User: The target is a putative transcriptional regulator from Caldibacillus debilis.

Target sequence: MGMGSRLRALRKENGWTIEITAQKLKLGISTYAGYEEERRTPSVPVLIKLSQLFGVSTDYLLGLTKERDIKRLEYDVSLYLTKSGLHWDGVPLTEEELRPIRNVLKLIAERKSRHL

Starting antibody Fv, with heavy (HC) and light (LC) chains each numbered sequentially: VH: EVQLQESGPSLVKPSQTLSLTCSVTGDSITKRLWSWIRKFPGNKLEYMGYISYDGSASYHPSLKSRISITRDTSKNQYYLQLNSVTTEDTATYYCASFDGDVWGAGTTVTVSS VL: DIVLTQSPATLSVTPGDSVSLSCRASQSVDDELHWYQQKSHESPRLLIKYANELESGIPSRFSGSGSGTDFTLSINSVETEDFGMYFCQQSGYNPSTFGGGTKLEIK

Advisor: All structures and binding effects here are computed, not measured.

User: LC G92, in CDR-L3, makes a backbone-to-backbone hydrogen bond with target I29. Is a gain, a loss or no change predicted from LC G92→N?

Advisor: A loss, so the starting design remains the running best. The mutant has no reliable modelled pose. With the backbones so close, there may be little room for a side chain.

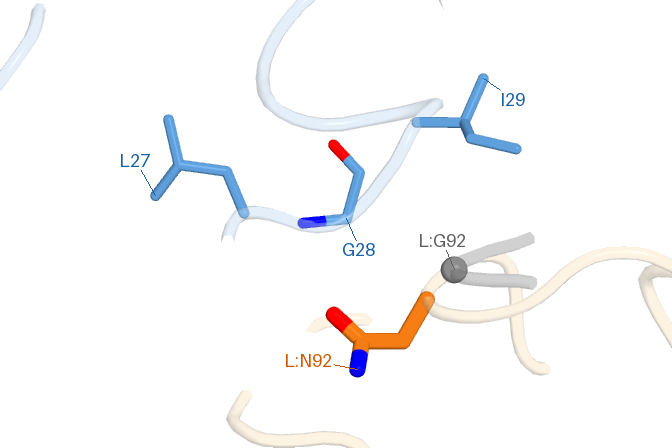
LC G92→N beside target L27, G28 and I29, with the old side chain gray, the new one orange and the target's residues blue. Here and below, any dashes link polar atoms that lie close in one sampled model; the text follows the consensus of the predictions, so the two can differ.

User: LC E32, in CDR-L1, lies against target G28 and T31 and hydrogen-bonds to G28, S30 and T31. Is LC E32→D expected to increase affinity?

Advisor: Yes, a large increase is expected, and this becomes the running best. Aspartate keeps the bonds to target S30 and T31 and still rests on G28. The shorter acid may fit more comfortably, though the contacts alone don't explain so large a gain.

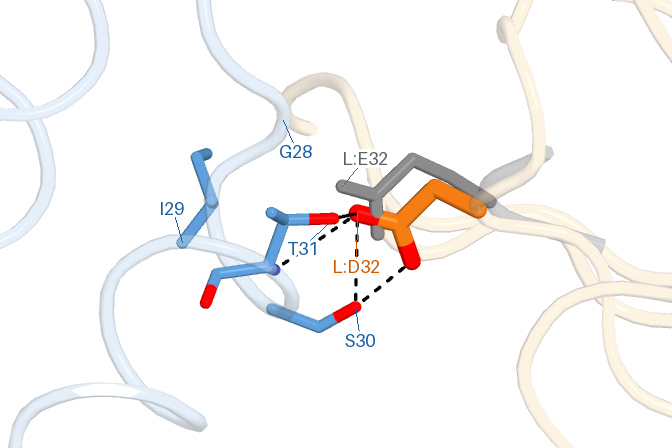
LC E32→D with target G28, I29, S30 and T31.

User: HC L33 touches target I18 and E37, while LC D32 and LC G92 hold the target's G28 to T31 stretch. Does HC L33→R + LC D32→N + LC G92→I improve predicted binding?

Advisor: No, it is a large regression, with no dependable pose. Crowding at LC 92 would fit the earlier asparagine result, but any of these changes could contribute.

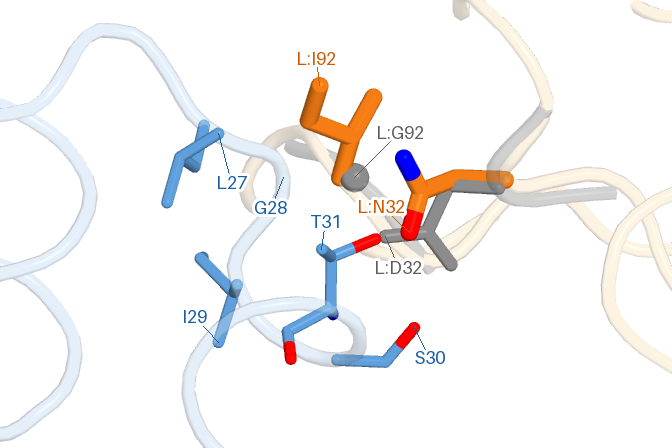
LC D32→N + LC G92→I laid onto the earlier design's pose, near target L27 to T31.

User: HC S52, in CDR-H2, only grazes target I18. What is the prediction for HC S52→D: gain, loss or no change?

Advisor: A gain, and it joins the running best. The aspartate forms a salt bridge with target R11, probably helping by giving that positive charge a partner serine could not supply.

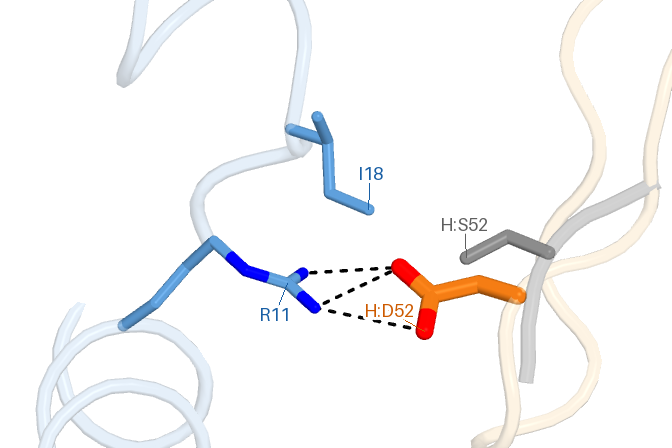
HC S52→D with target R11 and I18.

User: HC L33 contacts target I18 and E37. LC Y50 bonds to the backbone of target S30 and lies against S30 and R40, and LC Y93 brushes target I29. Should we expect higher affinity from HC L33→V + LC Y50→N + LC Y93→M?

Advisor: No, a large decrease is expected. Valine hardly reaches its neighbours, asparagine bonds to target R40 but leaves S30, and methionine still only brushes I29. Lost packing from the smaller side chains is a plausible cause, though no change is isolated.

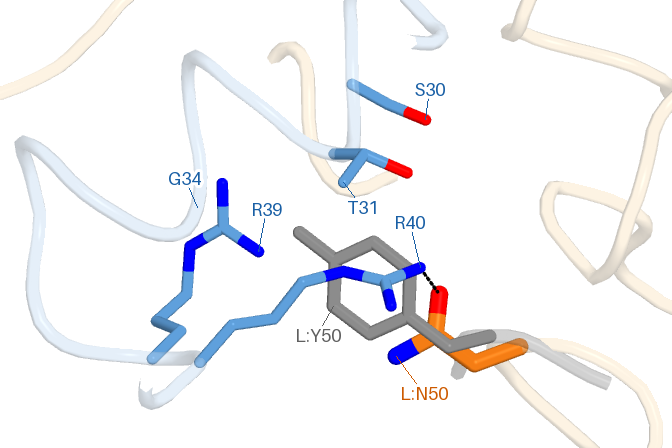
LC Y50→N with target S30, T31, R39 and R40.

User: LC S91, in CDR-L3, hydrogen-bonds through its backbone to target S30. Is LC S91→L a predicted improvement?

Advisor: No, a regression. Leucine keeps the backbone pairing and adds packing on target S30, but LC D32 slips off target G28 and LC E53 loses a salt bridge to target R40. In this setting, the extra bulk may unsettle its neighbours.

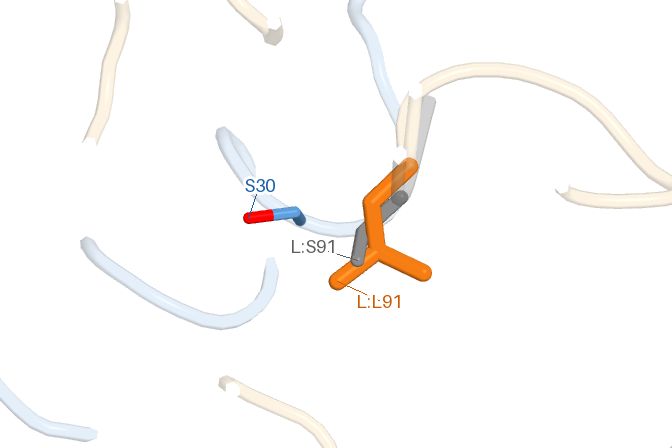
LC S91→L with target S30.

User: HC Y53, in CDR-H2, hydrogen-bonds to target R8 and R11 and rests on R8. Does the model give a gain, a loss or no change for HC Y53→L?

Advisor: Essentially no change, so the running best stands. Leucine gives up the hydrogen bonds but still rests on target R8, suggesting that those bonds add little.

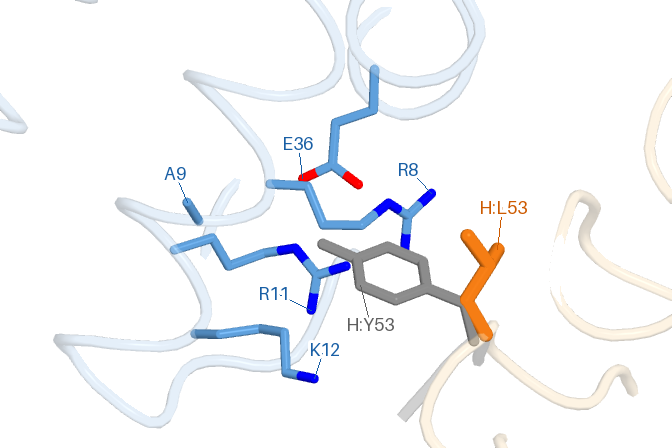
HC Y53→L with target R8, R11, K12 and E36.

User: HC D99, in CDR-H3, forms a salt bridge with target R39 but sits near the like-charged E37. HC Y53 and LC S91 still contact target R8 and S30, respectively. Is HC Y53→L + HC D99→L + LC S91→L expected to raise affinity?

Advisor: Yes, an increase is expected, and all three changes enter the running best. HC L99 nestles against target S30, A33, E37 and R39, HC L53 lies on R8 and K12, and LC L91 packs on S30. Since the other two did not help singly, trading repulsion for nonpolar contact at HC 99 is the likeliest reason, though the changes may depend on one another.

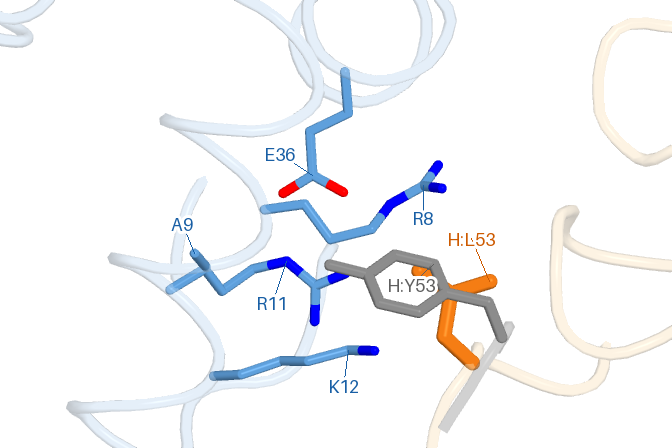
HC Y53→L with target R8, R11, K12 and E36.

User: HC S58 hydrogen-bonds to target E19, and framework residue LC K49 sits near the like-charged target R39. LC Y50 covers target S30, T31 and R40. Does HC S58→N + LC K49→V + LC Y50→R bind better in the model?

Advisor: No, far worse. Asparagine keeps the bond to target E19, and valine just grazes R40. Arginine bonds to target T31 but abandons S30 and brings a positive charge beside R40, which may account for part of the loss.

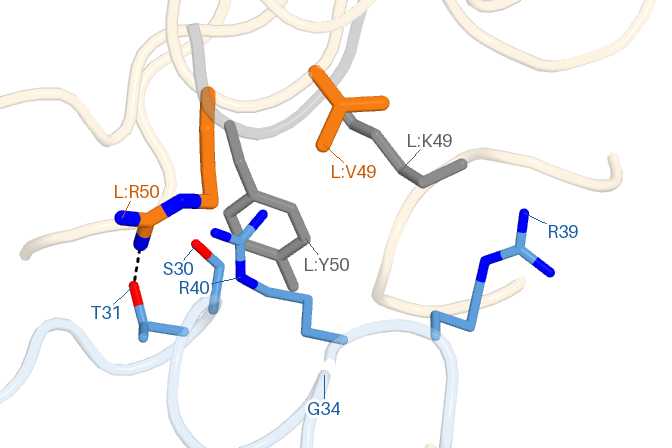
LC K49→V + LC Y50→R with target S30, T31, R39 and R40.

User: HC L99 lies against target S30, A33, E37 and R39. Predicted gain, loss or no change from HC L99→R?

Advisor: A large loss. Arginine forms a salt bridge with target E37, but it leaves A33 and puts its charge next to R39. HC R32 also loses its own bridge to target E37, so the new pair seems merely to replace an existing one.

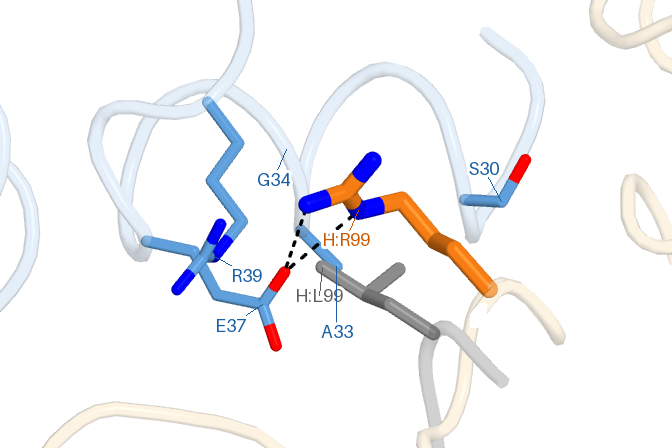
HC L99→R with target S30, A33, E37 and R39.

User: HC D52 pairs with target R11 and contacts T17 and I18. HC L99 occupies the patch around target A33, and HC D101 pairs with target R39. Would HC D52→T + HC L99→E + HC D101→H be expected to strengthen binding?

Advisor: No, a large decrease is expected. Threonine and histidine forfeit their salt bridges. Glutamate pairs with target R39, but it lacks leucine's packing and sits near E37, which is also negative. Each could plausibly hurt.

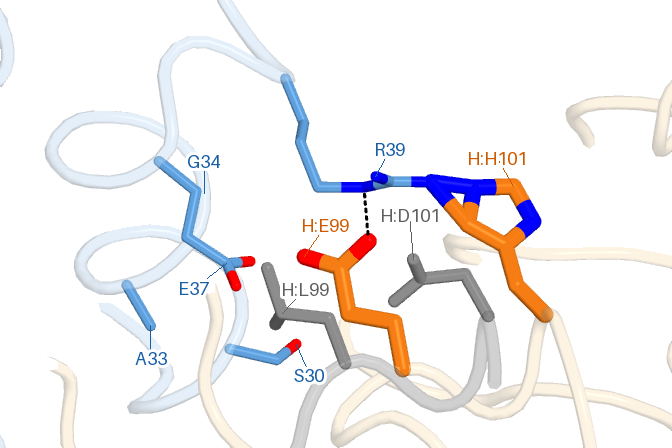
HC L99→E + HC D101→H with target S30, A33, E37 and R39.

User: With those same starting contacts, is HC D52→T + HC L99→D + HC D101→V predicted to be an improvement?

Advisor: No, a large regression. Threonine scarcely touches target I18, and valine makes no lasting contact. Aspartate pairs with target R39 but again faces E37. That bridge apparently cannot make up for the lost packing and the ion pairs given up.

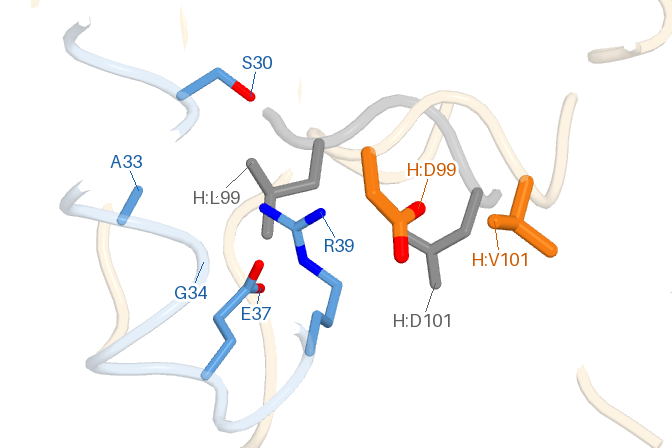
HC L99→D + HC D101→V with target S30, A33, E37 and R39.

User: LC D31, in CDR-L1, has a salt bridge to target R40. Is the computed result of LC D31→E a gain, a loss or no change?

Advisor: A gain, making this the running best. Glutamate keeps the bridge and now also lies along target R40, probably thanks to its longer reach. Contacts shift both ways elsewhere, so that may not be the whole explanation.

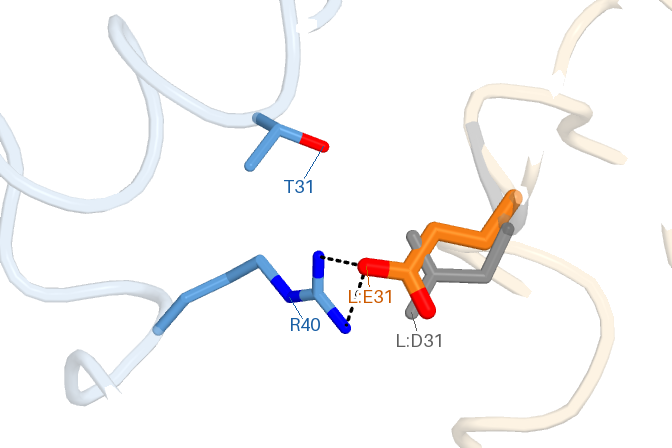
LC D31→E with target T31 and R40.

User: HC L99 still touches target S30, A33, E37 and R39. Is an affinity increase expected from HC L99→K?

Advisor: No, a large decrease. Lysine contacts only target R39, whose charge it shares, and HC R32 again loses its bridge to target E37. With opposite charges flanking it, this site seems to suit a neutral side chain better than either sign.

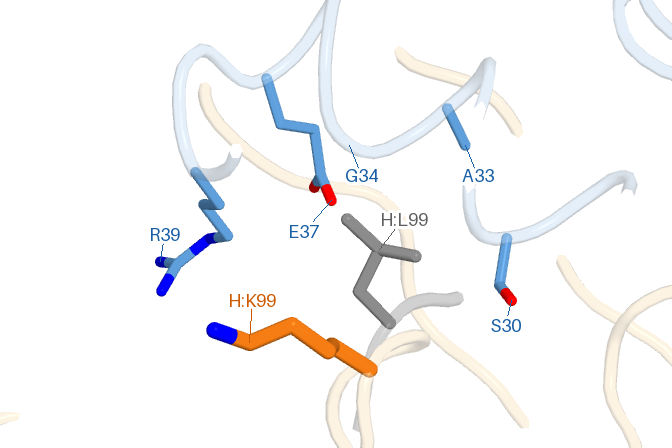
HC L99→K with target S30, A33, E37 and R39.

User: HC Y50 rests on target I18, HC L99 covers the patch around target A33, and LC G92 pairs with the backbone of target I29. Does HC Y50→F + HC L99→I + LC G92→P improve modelled binding?

Advisor: No, it is a large regression. Phenylalanine shifts to target E19, and isoleucine keeps most of leucine's contacts but misses E37. Proline, which has no backbone NH, loses the bond to target I29, and neighbouring LC L91 loses its bonds to target S30. That disrupted pairing is a likely contributor, though the changes aren't separated.

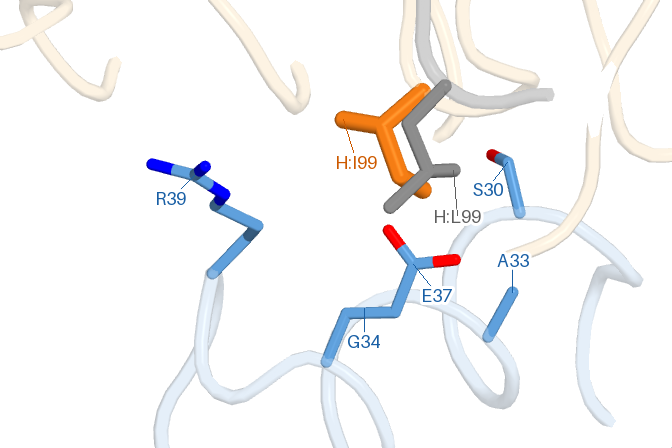
HC L99→I with target S30, A33, E37 and R39.

User: HC R32 forms a salt bridge with target E37, HC L99 packs beside it, and LC N94 bonds to and rests on target E19. Gain, loss or no change predicted for HC R32→Q + HC L99→P + LC N94→T?

Advisor: A large loss. Threonine keeps a bond to target E19, but glutamine and proline make only glancing contact, and HC D52 loses its bridge to target R11. The heavy chain's grip probably loosens at several points together.

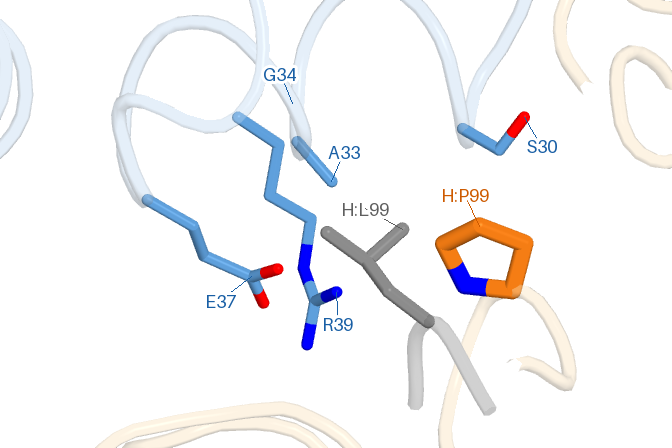
HC L99→P with target S30, A33, E37 and R39.

User: HC D52 holds target R11 and I18, LC Y50 covers target S30, T31 and R40, and LC N94 bonds to target E19. Is HC D52→I + LC Y50→S + LC N94→Y expected to increase affinity?

Advisor: No, a large decrease is expected. No trustworthy pose emerges, so new contacts can't be described. Removing an acid and a broad aromatic contact together may be too costly, but the blame can't be divided.

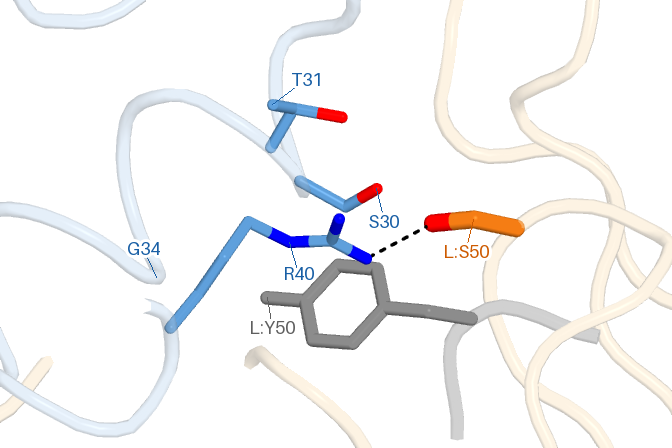
LC Y50→S with target S30, T31, G34 and R40.

User: LC K49 sits near the like-charged target R39. Does LC K49→Q represent a predicted improvement?

Advisor: No, binding comes out about the same, and lysine stays. Glutamine replaces the repulsion with a hydrogen bond to target R39. The contacts don't explain why that brings no benefit.

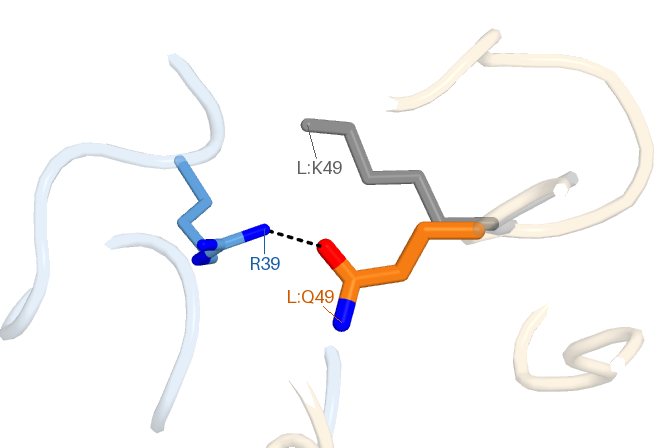
LC K49→Q with target R39.

User: Which design is best overall, and what does this target want from a binder?

Advisor: The best carries HC S52→D + HC Y53→L + HC D99→L + LC D31→E + LC E32→D + LC S91→L. It is predicted to bind far better than the start, with a confidently modelled interface.

Final sequence: VH: EVQLQESGPSLVKPSQTLSLTCSVTGDSITKRLWSWIRKFPGNKLEYMGYIDLDGSASYHPSLKSRISITRDTSKNQYYLQLNSVTTEDTATYYCASFLGDVWGAGTTVTVSS VL: DIVLTQSPATLSVTPGDSVSLSCRASQSVDEDLHWYQQKSHESPRLLIKYANELESGIPSRFSGSGSGTDFTLSINSVETEDFGMYFCQQLGYNPSTFGGGTKLEIK

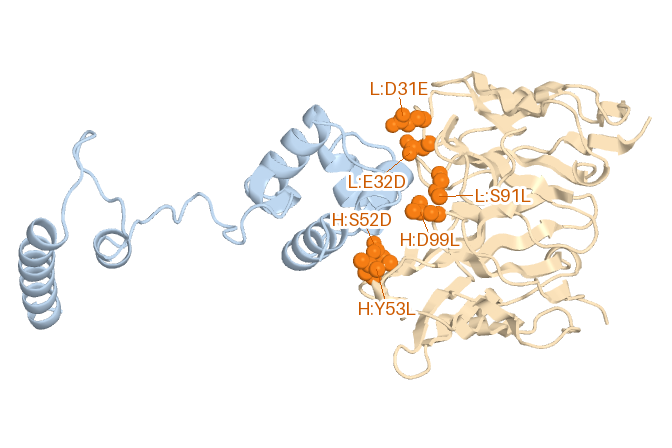
The final complex, with the target pale blue, the binder pale orange and the side chains that differ from the start as orange spheres.

The predictions favor acids facing the target's arginines: HC D52 at R11, LC E31 and LC E53 at R40, and HC D101 and LC E55 at R39. Length matters too, with glutamate preferred at LC 31 and aspartate at LC 32, where it bonds to target S30 and T31.

They also favor a close fit along the target's G28 to T31 stretch, with glycine at LC 92 pairing backbone to backbone and tyrosine at LC 50 spanning S30 and R40, though that tyrosine is only ever replaced alongside other changes. Leucine suits HC 99, against target A33 and between E37 and R39, leaving HC R32 to pair with target E37. HC 53 and LC 49 are more tolerant, while leucine at LC 91 appears in a gain only in combination.

The predictions argue against a charge at HC 99, a side chain at LC 92, and combinations that strip away the acids at HC 52 and HC 101.